The starting design was a nanobody of 113 residues directed at a Por secretion system C-terminal sorting domain-containing protein from Bacteroidaceae.

Target sequence: MDKRSNKTFEFQLDTEKGVLCLSDLLINTMVYLYNDNGYLQVKELCISSSLTLELPKRGTYVLVILHPASEVVVRRIIY

Starting nanobody: QVQLVESGGGLVQPGRSLRLSCAASGYTKPIILMAWYRQAPGKQRELVASILRAGATKYADSVKGRFTISRDNGKNTVYLQMNSLKPEDTAVYYCNVDNTDYWGQGTQVTVSS

Predicted structure:
């Protein structure tokens, strides 16, 4: 567990359905999802504490969480 | 073997400019996030600026409007244009990719009369 910022969000991947659920997000968080080839798949401004993303196909993704008040988070997601 | 090589630091007078470069090598997958951090003596390393592969950027408040981050995805290279330098910008500058715990040697920037 990375505890550098003392702020954490939670994520849970349903590996059968390809659904990524994010929770405990700060309001106004930008969420980016890139595929393994570096192409941006999702860009979302989250105005609540949660966000659900559908992954279009099997593969590796890179999740980036950006907020002005917190450190940038980069997480690799395998589906 | 991954490597990060920072360059472009030096001793300059207040108000002048420097341009830092960092080349990342040994990566087999596209780099999503590139960033500059700095660490002054006795202080914690702090984020200066970051840039996503598609161009979105983030800056520390203390450098906003003076520093510009950019990247060349074909060369896996990130740049920091530092204008209007102040003595408080004195630090070792490090680049980082994809928020890893791997750090290069850094490049020293000293702003002094």
């Amino acid at each position: 567990m990375d505890k550098r910022s003392n702020k954490t969000f939670e994520f849970q991947l349903d590996t059968e359905k390809g659904v990524l659920c994010l929770s405990d997000l700060l309001i106004n968080t930008m969420v980016y999802l890139y595929n393994d080839n570096g192409y941006l798949q999702v860009k979302e401004l989250c105005i609540s504490s949660s966000l659900t993303l559908e992954l279009p196909k099997r593969g590796t993704y890179v999740l980036v969480i950006l907020h002005p008040a917190s450190e940038v988070v980069v997480r690799r997601i395998i589906y | 073997q991954v490597q990060l090589v920072e360059s472009g630091g030096g001793l300059v007078q207040p108000g002048r400019s420097l341009r830092l470069s960092c080349a990342a090598s040994g990566y087999t997958k596209p780099i999503i996030l590139m960033a500059w951090y700095r660490q002054a003596p006795g202080k914690q390393r702090e984020l200066v600026a970051s840039i996503l592969r598609a161009g979105a950027t983030k800056y520390a408040d203390s450098v906003k409007g003076r520093f510009t981050i950019s990247r060349d995805n074909g060369k896996n290279t990130v740049y920091l244009q530092m204008n209007s330098l102040k003595p408080e910008d004195t630090a070792v500058y490090y680049c980082n990719v994809d928020n890893t715990d791997y750090w290069g040697q850094g490049t020293q920037v000293t702003v002094s009369s």

Residues are numbered sequentially along each chain, not by an antibody scheme. All structures and binding effects described here were computed, and none is an experimental finding.

All three CDRs touched the target. In CDR1, Lys29 formed a salt bridge with target Asp36, Pro30 rested on a target loop, and Ile32 and Leu33 lay against strand and loop side chains. In CDR2, Leu52 met a hydrophobic patch, while Arg53 and Lys58 reached separate loops. In CDR3, Asp98 paired with target Arg76, and Asn99 hydrogen-bonded to the backbone of target Val72. Each round was built on, and compared with, the best design so far, called the template.

## Round 1: position 30

Leucine in place of Pro30, in CDR1, scored far below the template and was discarded. The proline had packed against target Asn37 and Gly38, whereas the variant could not be placed reliably on the target. Proline restricts the backbone, so it may have held CDR1 in a shape that suited this loop.

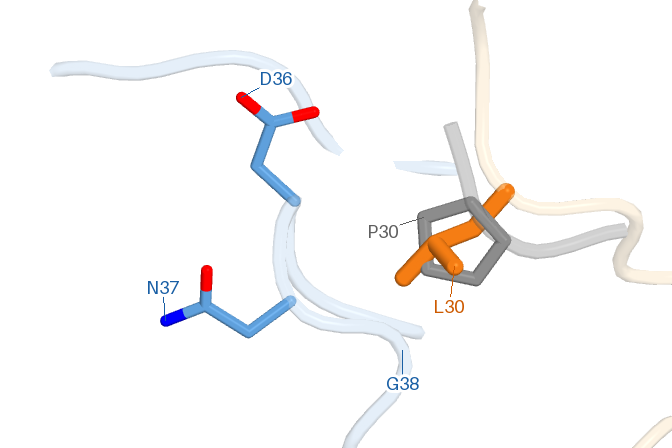
Leucine in place of Pro30 near target Asp36, Asn37 and Gly38, with the old side chain gray, the new one orange and target residues blue. Dashes in these pictures mark polar contacts in a single prediction; the text goes by what most predictions agree on, which may be fewer bonds.

## Round 2: position 98

With lysine in place of Asp98, in CDR3, the modelled interaction became much weaker, and the template stood. The aspartate had formed a salt bridge with target Arg76. The variant had no dependable pose, but a positive charge facing that arginine would be expected to turn attraction into repulsion.

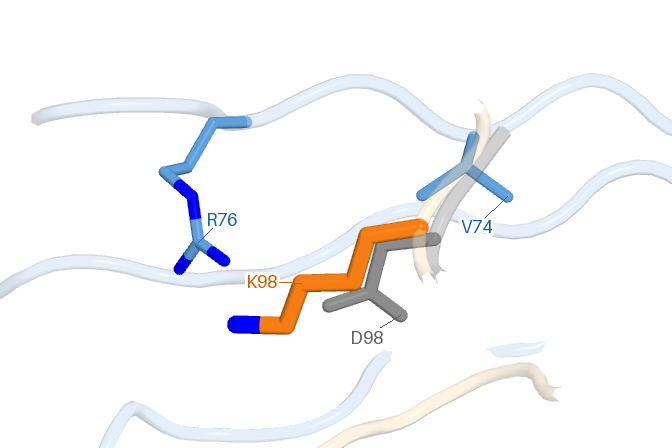
Lysine in place of Asp98, laid onto the earlier design's pose, with target Val74 and Arg76.

## Round 3: position 54

Aspartate in place of Ala54, in CDR2, scored above the template and was carried forward. Alanine had only grazed target Tyr34. Aspartate hydrogen-bonded to that tyrosine and packed against target Leu40. A carboxylate is a good acceptor for a tyrosine hydroxyl, which probably accounted for the gain.

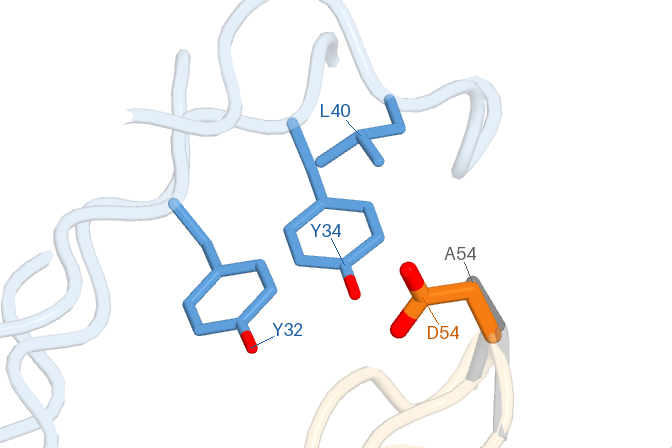
Aspartate in place of Ala54, with target Tyr32, Tyr34 and Leu40.

## Round 4: position 98

Glutamate in place of Asp98 scored level with the template and was not adopted. The salt bridge to target Arg76 survived, and binder Lys58 picked up a contact with target Val72. Both partners in the bridge were now long and flexible, which presumably let them absorb the extra methylene.

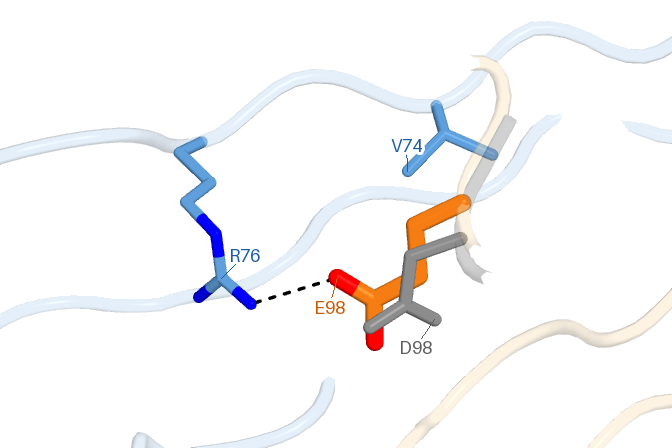
Glutamate in place of Asp98, with target Val74 and Arg76.

## Round 5: position 98

Asparagine in place of Asp98 weakened the modelled interaction, so aspartate stayed. The neutral amide lost the bridge to target Arg76 and only brushed target Val74. Elsewhere, binder Lys29 came close to the like-charged Arg76, and binder Ala56 lost contact with target Tyr32. Since asparagine closely matches aspartate in size, the replacements here together pointed to a need for negative charge.

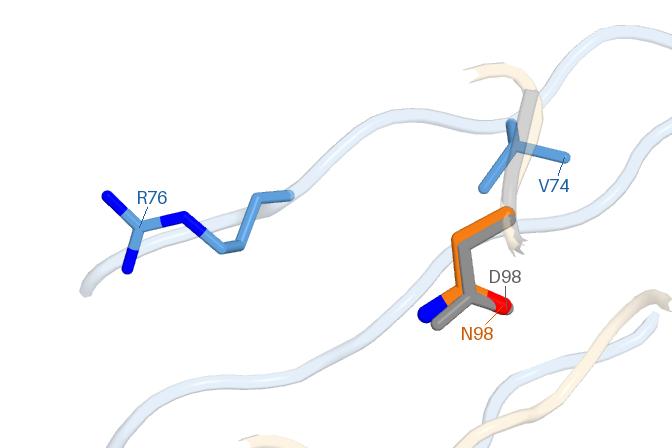
Asparagine in place of Asp98, with target Val74 and Arg76.

## Round 6: position 50

Isoleucine in place of Ser50, in CDR2, strengthened the modelled interaction and became part of the template. Serine had scarcely reached target Val72, while isoleucine packed against it. The likely benefit was a nonpolar side chain covering a nonpolar surface that the small hydroxyl had left open.

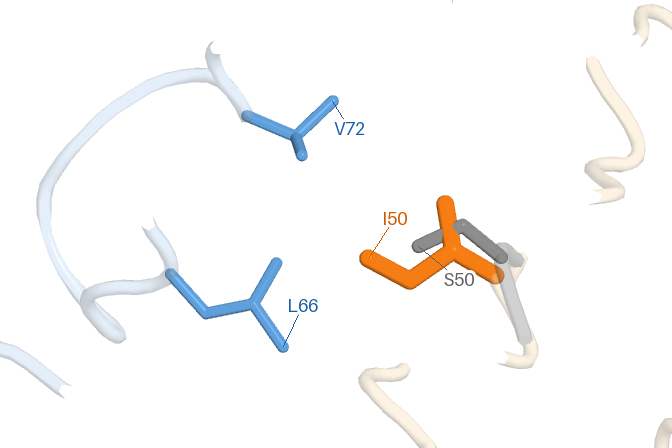
Isoleucine in place of Ser50, with target Leu66 and Val72.

## Round 7: position 58

Glycine in place of Lys58, in CDR2, scored far below the template and was dropped. Lysine had hydrogen-bonded to the backbone of target His67 and Ser70 and lain against Pro68. Glycine made only glancing contact with target Leu66 and Val72. The nanobody also shifted, pulling its Pro30 off target Asn37 and Gly38. This round alone could not separate the lost contacts from the backbone freedom that glycine brings.

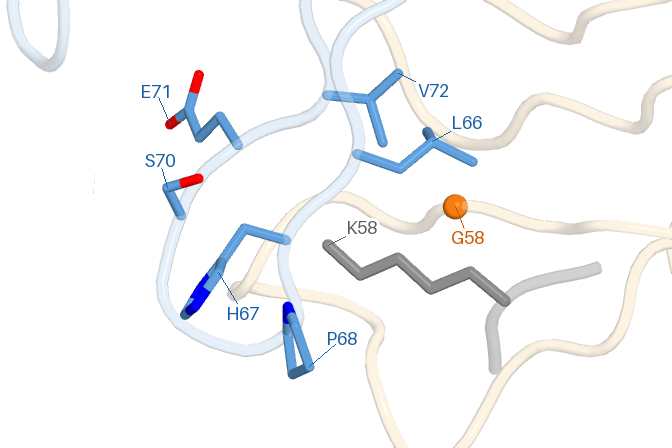
Glycine in place of Lys58, with target Leu66, His67, Pro68, Ser70, Glu71 and Val72.

## Round 8: position 33

Glycine in place of Leu33, in CDR1, left the modelled interaction essentially unchanged, and the template kept leucine. Packing against target Val72 and Val74 disappeared, with no lasting contact from glycine, while binder Leu52 gained a contact with target Tyr34. Either the leucine contributed little or the new packing compensated for it.

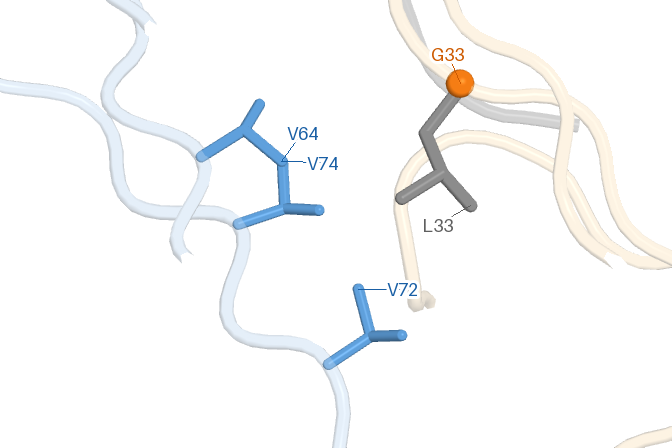
Glycine in place of Leu33, with target Val64, Val72 and Val74.

## Round 9: positions 32 and 33

Serine in place of Ile32, together with tyrosine in place of Leu33, scored far below the template. Neither CDR1 replacement was kept. Serine retained target Tyr34 but lost Val62, and tyrosine retained target Val74 but lost Val72.

The surrounding contacts rearranged as well. Binder Pro30, Arg53 and Asp54 lost their packing on target Asn37, Gly38 and Leu40, respectively. New contacts, including a salt bridge from Asp54 to target Lys43, did not make up the difference. Lost hydrophobic packing or the bulk of tyrosine could have been responsible, and neither replacement was tested alone.

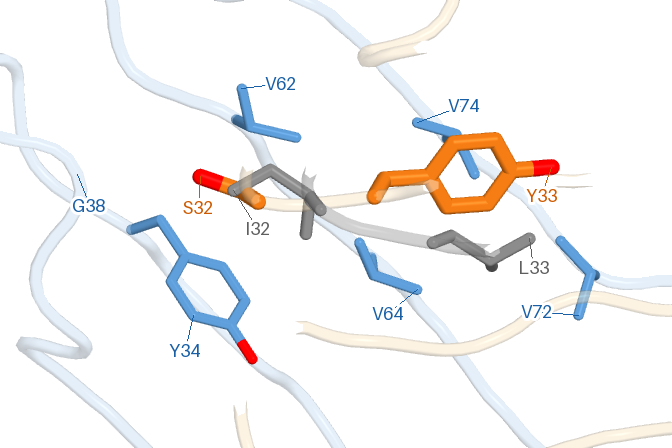
Serine in place of Ile32 and tyrosine in place of Leu33, with target Tyr34, Gly38, Val62, Val64, Val72 and Val74.

## Round 10: position 52

The modelled interaction grew weaker with isoleucine in place of Leu52, in CDR2, and leucine was retained. Leucine had touched target Tyr32, Val64 and Leu66, but its isomer missed Val64. Binder Ala56 also left target Tyr32, although binder Arg53 gained target Tyr34. Isoleucine branches nearer the backbone, and that shape apparently filled the patch less well.

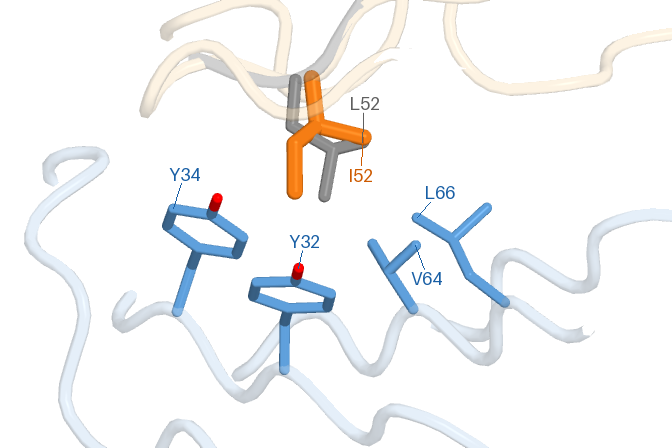
Isoleucine in place of Leu52, with target Tyr32, Tyr34, Val64 and Leu66.

## Round 11: position 50

Tyrosine in place of Ile50 made the modelled interaction much weaker and was set aside. The ring reached target Leu66 as well as Val72. However, binder Ala56 lost its packing on target Tyr32, and binder Lys58 lost its hydrogen bond to the target His67 backbone. The rigid ring may have been too large to fit without displacing its neighbours.

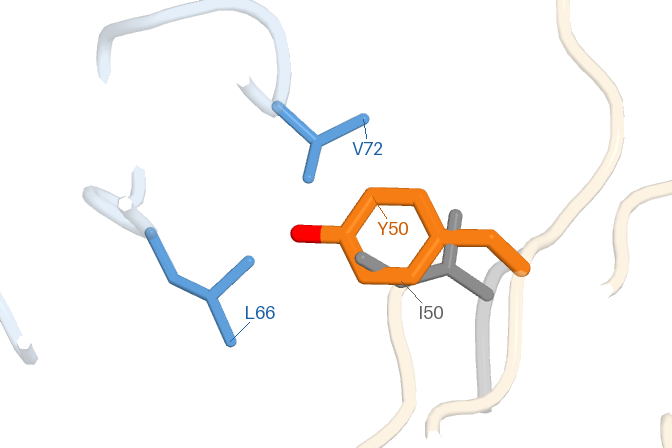
Tyrosine in place of Ile50, with target Leu66 and Val72.

## Round 12: position 50

Methionine in place of Ile50 scored about even with the template, which kept isoleucine. Like tyrosine, it added target Leu66 to the Val72 contact, but it did so without disturbing other contacts. The site seemed to suit a medium-sized nonpolar side chain, with no evident reward for reaching farther.

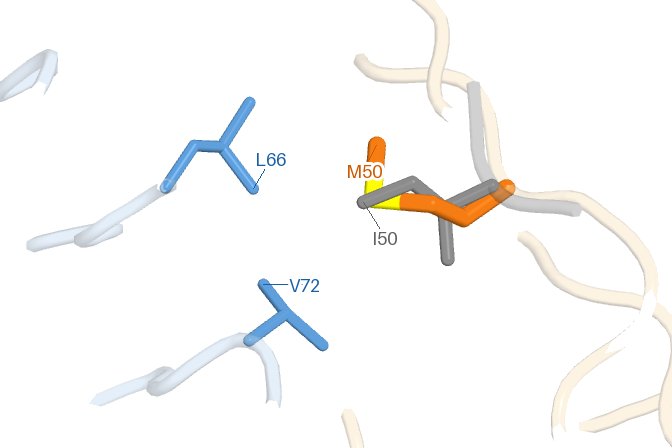
Methionine in place of Ile50, with target Leu66 and Val72.

## Round 13: position 53

Serine in place of Arg53, in CDR2, scored below the template and was not retained. In the template, arginine both packed on target Gly38 and hydrogen-bonded to its backbone. Serine preserved only the hydrogen bond. Binder Pro30 also lost Gly38, though binder Ile32 gained it and binder Leu52 gained target Tyr34. The long arginine side chain probably helped by covering this loop.

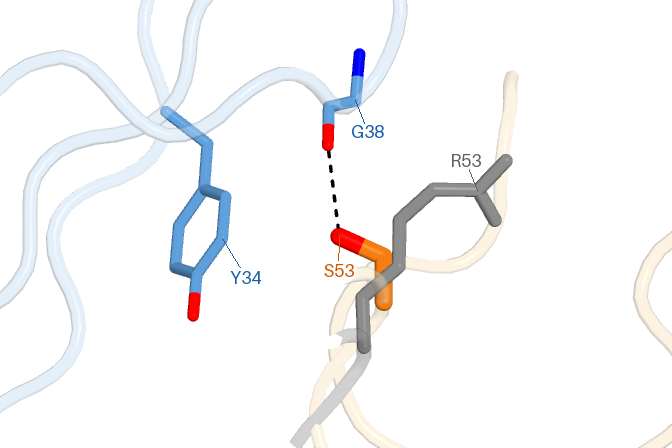
Serine in place of Arg53, with target Tyr34 and Gly38.

## Round 14: position 58

With serine in place of Lys58, the modelled interaction held steady, and the template was unchanged. Serine made no persistent contact, giving up the hydrogen bonds to target His67 and Ser70 and the packing on Pro68. Those contacts therefore appeared dispensable. The large loss with glycine more likely reflected a loosened backbone and the accompanying shift in pose.

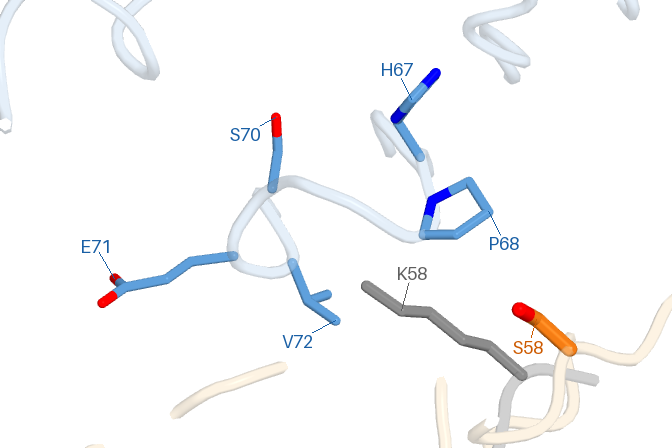
Serine in place of Lys58, with target His67, Pro68, Ser70, Glu71 and Val72.

## Round 15: position 32

Proline in place of Ile32 scored far below the template and was abandoned. It still touched target Tyr34 but exchanged Val62 for Gly38. Binder Lys29 and Pro30 found new contacts along the target loop, while Pro30, Arg53 and Asp54 lost the same packing as in round 9. Both variants lacked the Val62 contact, suggesting that isoleucine helped seat the nanobody, although proline may also have distorted CDR1.

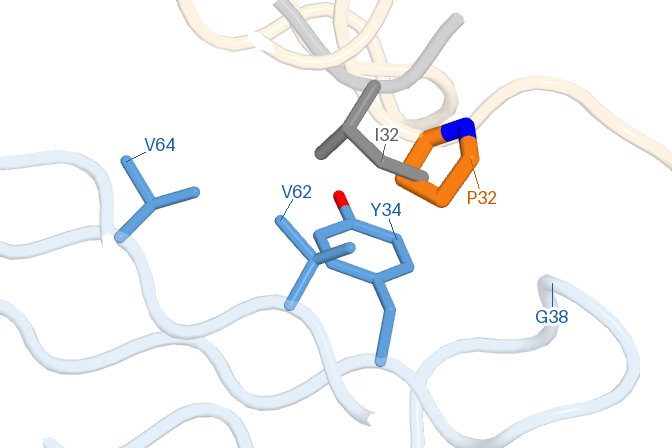
Proline in place of Ile32, with target Tyr34, Gly38, Val62 and Val64.

## Round 16: positions 33 and 56

Methionine in place of Leu33, combined with aspartate in place of Ala56, strengthened the modelled interaction, and both entered the template. Methionine packed on target Val72 and Val74, as leucine had. In CDR2, aspartate preserved alanine's packing on target Tyr32, added a hydrogen bond to it, and formed a salt bridge with target Lys43. These polar contacts offered a plausible explanation, but the gain could be assigned only to the pair.

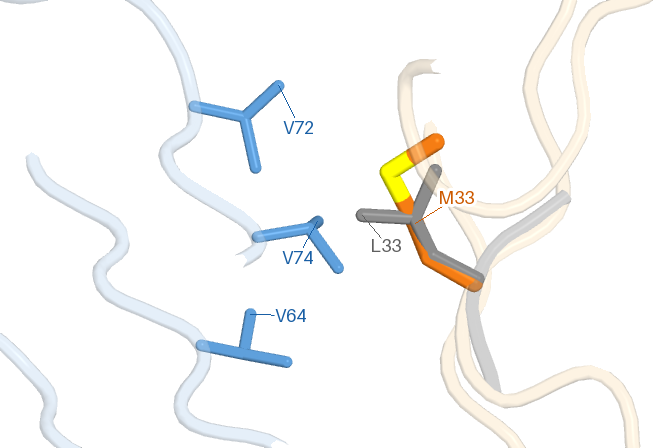
Methionine in place of Leu33, with target Val64, Val72 and Val74.

## Round 17: position 101

Methionine in place of Asp101, in CDR3, scored much the same as the template and was not taken up. The salt bridge to target Lys3 vanished, methionine found no stable partner, and binder Met33 lost target Val72. The contacts did not explain why this cost so little, though a bridge to a lysine near a chain end may be too mobile to contribute much.

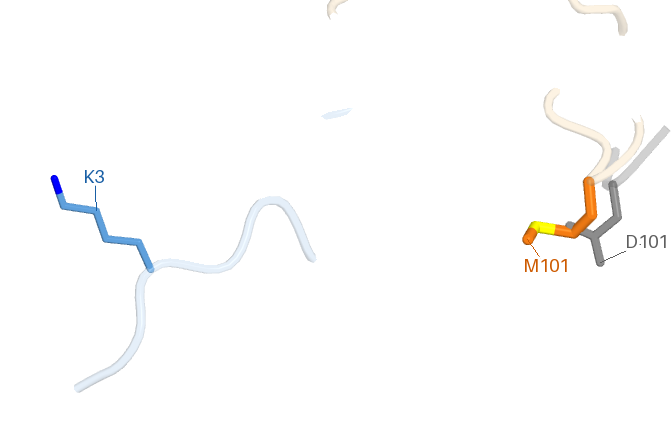
Methionine in place of Asp101, with target Lys3.

## The final design

The best design overall came from round 16. It carried Met33, Ile50, Asp54 and Asp56, scored far above the starting nanobody, and had a confidently predicted interface.

Final nanobody: QVQLVESGGGLVQPGRSLRLSCAASGYTKPIIMMAWYRQAPGKQRELVAIILRDGDTKYADSVKGRFTISRDNGKNTVYLQMNSLKPEDTAVYYCNVDNTDYWGQGTQVTVSS

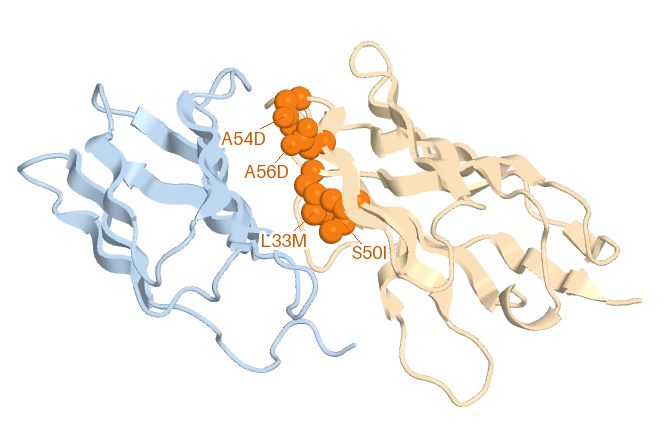
The whole final complex, with the target pale blue, the binder pale orange and the side chains that differ from the start as orange spheres.

## What the target asked of a binder

The predictions favored nonpolar side chains of the right shape at the core. These were binder Ile32 against target Tyr34 and Val62, binder Leu52 against target Tyr32, Val64 and Leu66, and isoleucine or methionine at binder position 50 against target Val72. Binder Pro30 and Arg53 were both preferred over their replacements on the target loop around Gly38.

Around that core, the predictions favored acidic residues: aspartate or glutamate at binder position 98 for target Arg76, and aspartate at 54 for target Tyr34. Aspartate at 56 complemented target Tyr32 and Lys43, although it was tested only alongside Met33. The side-chain contacts at binder positions 33, 58 and 101 could each be given up at little predicted cost.

The replacements to avoid, by these predictions, were a positive or neutral residue at 98, a bulky ring at 50, isoleucine at 52, glycine at 58, proline at 32, and those that removed Pro30 or shortened Arg53.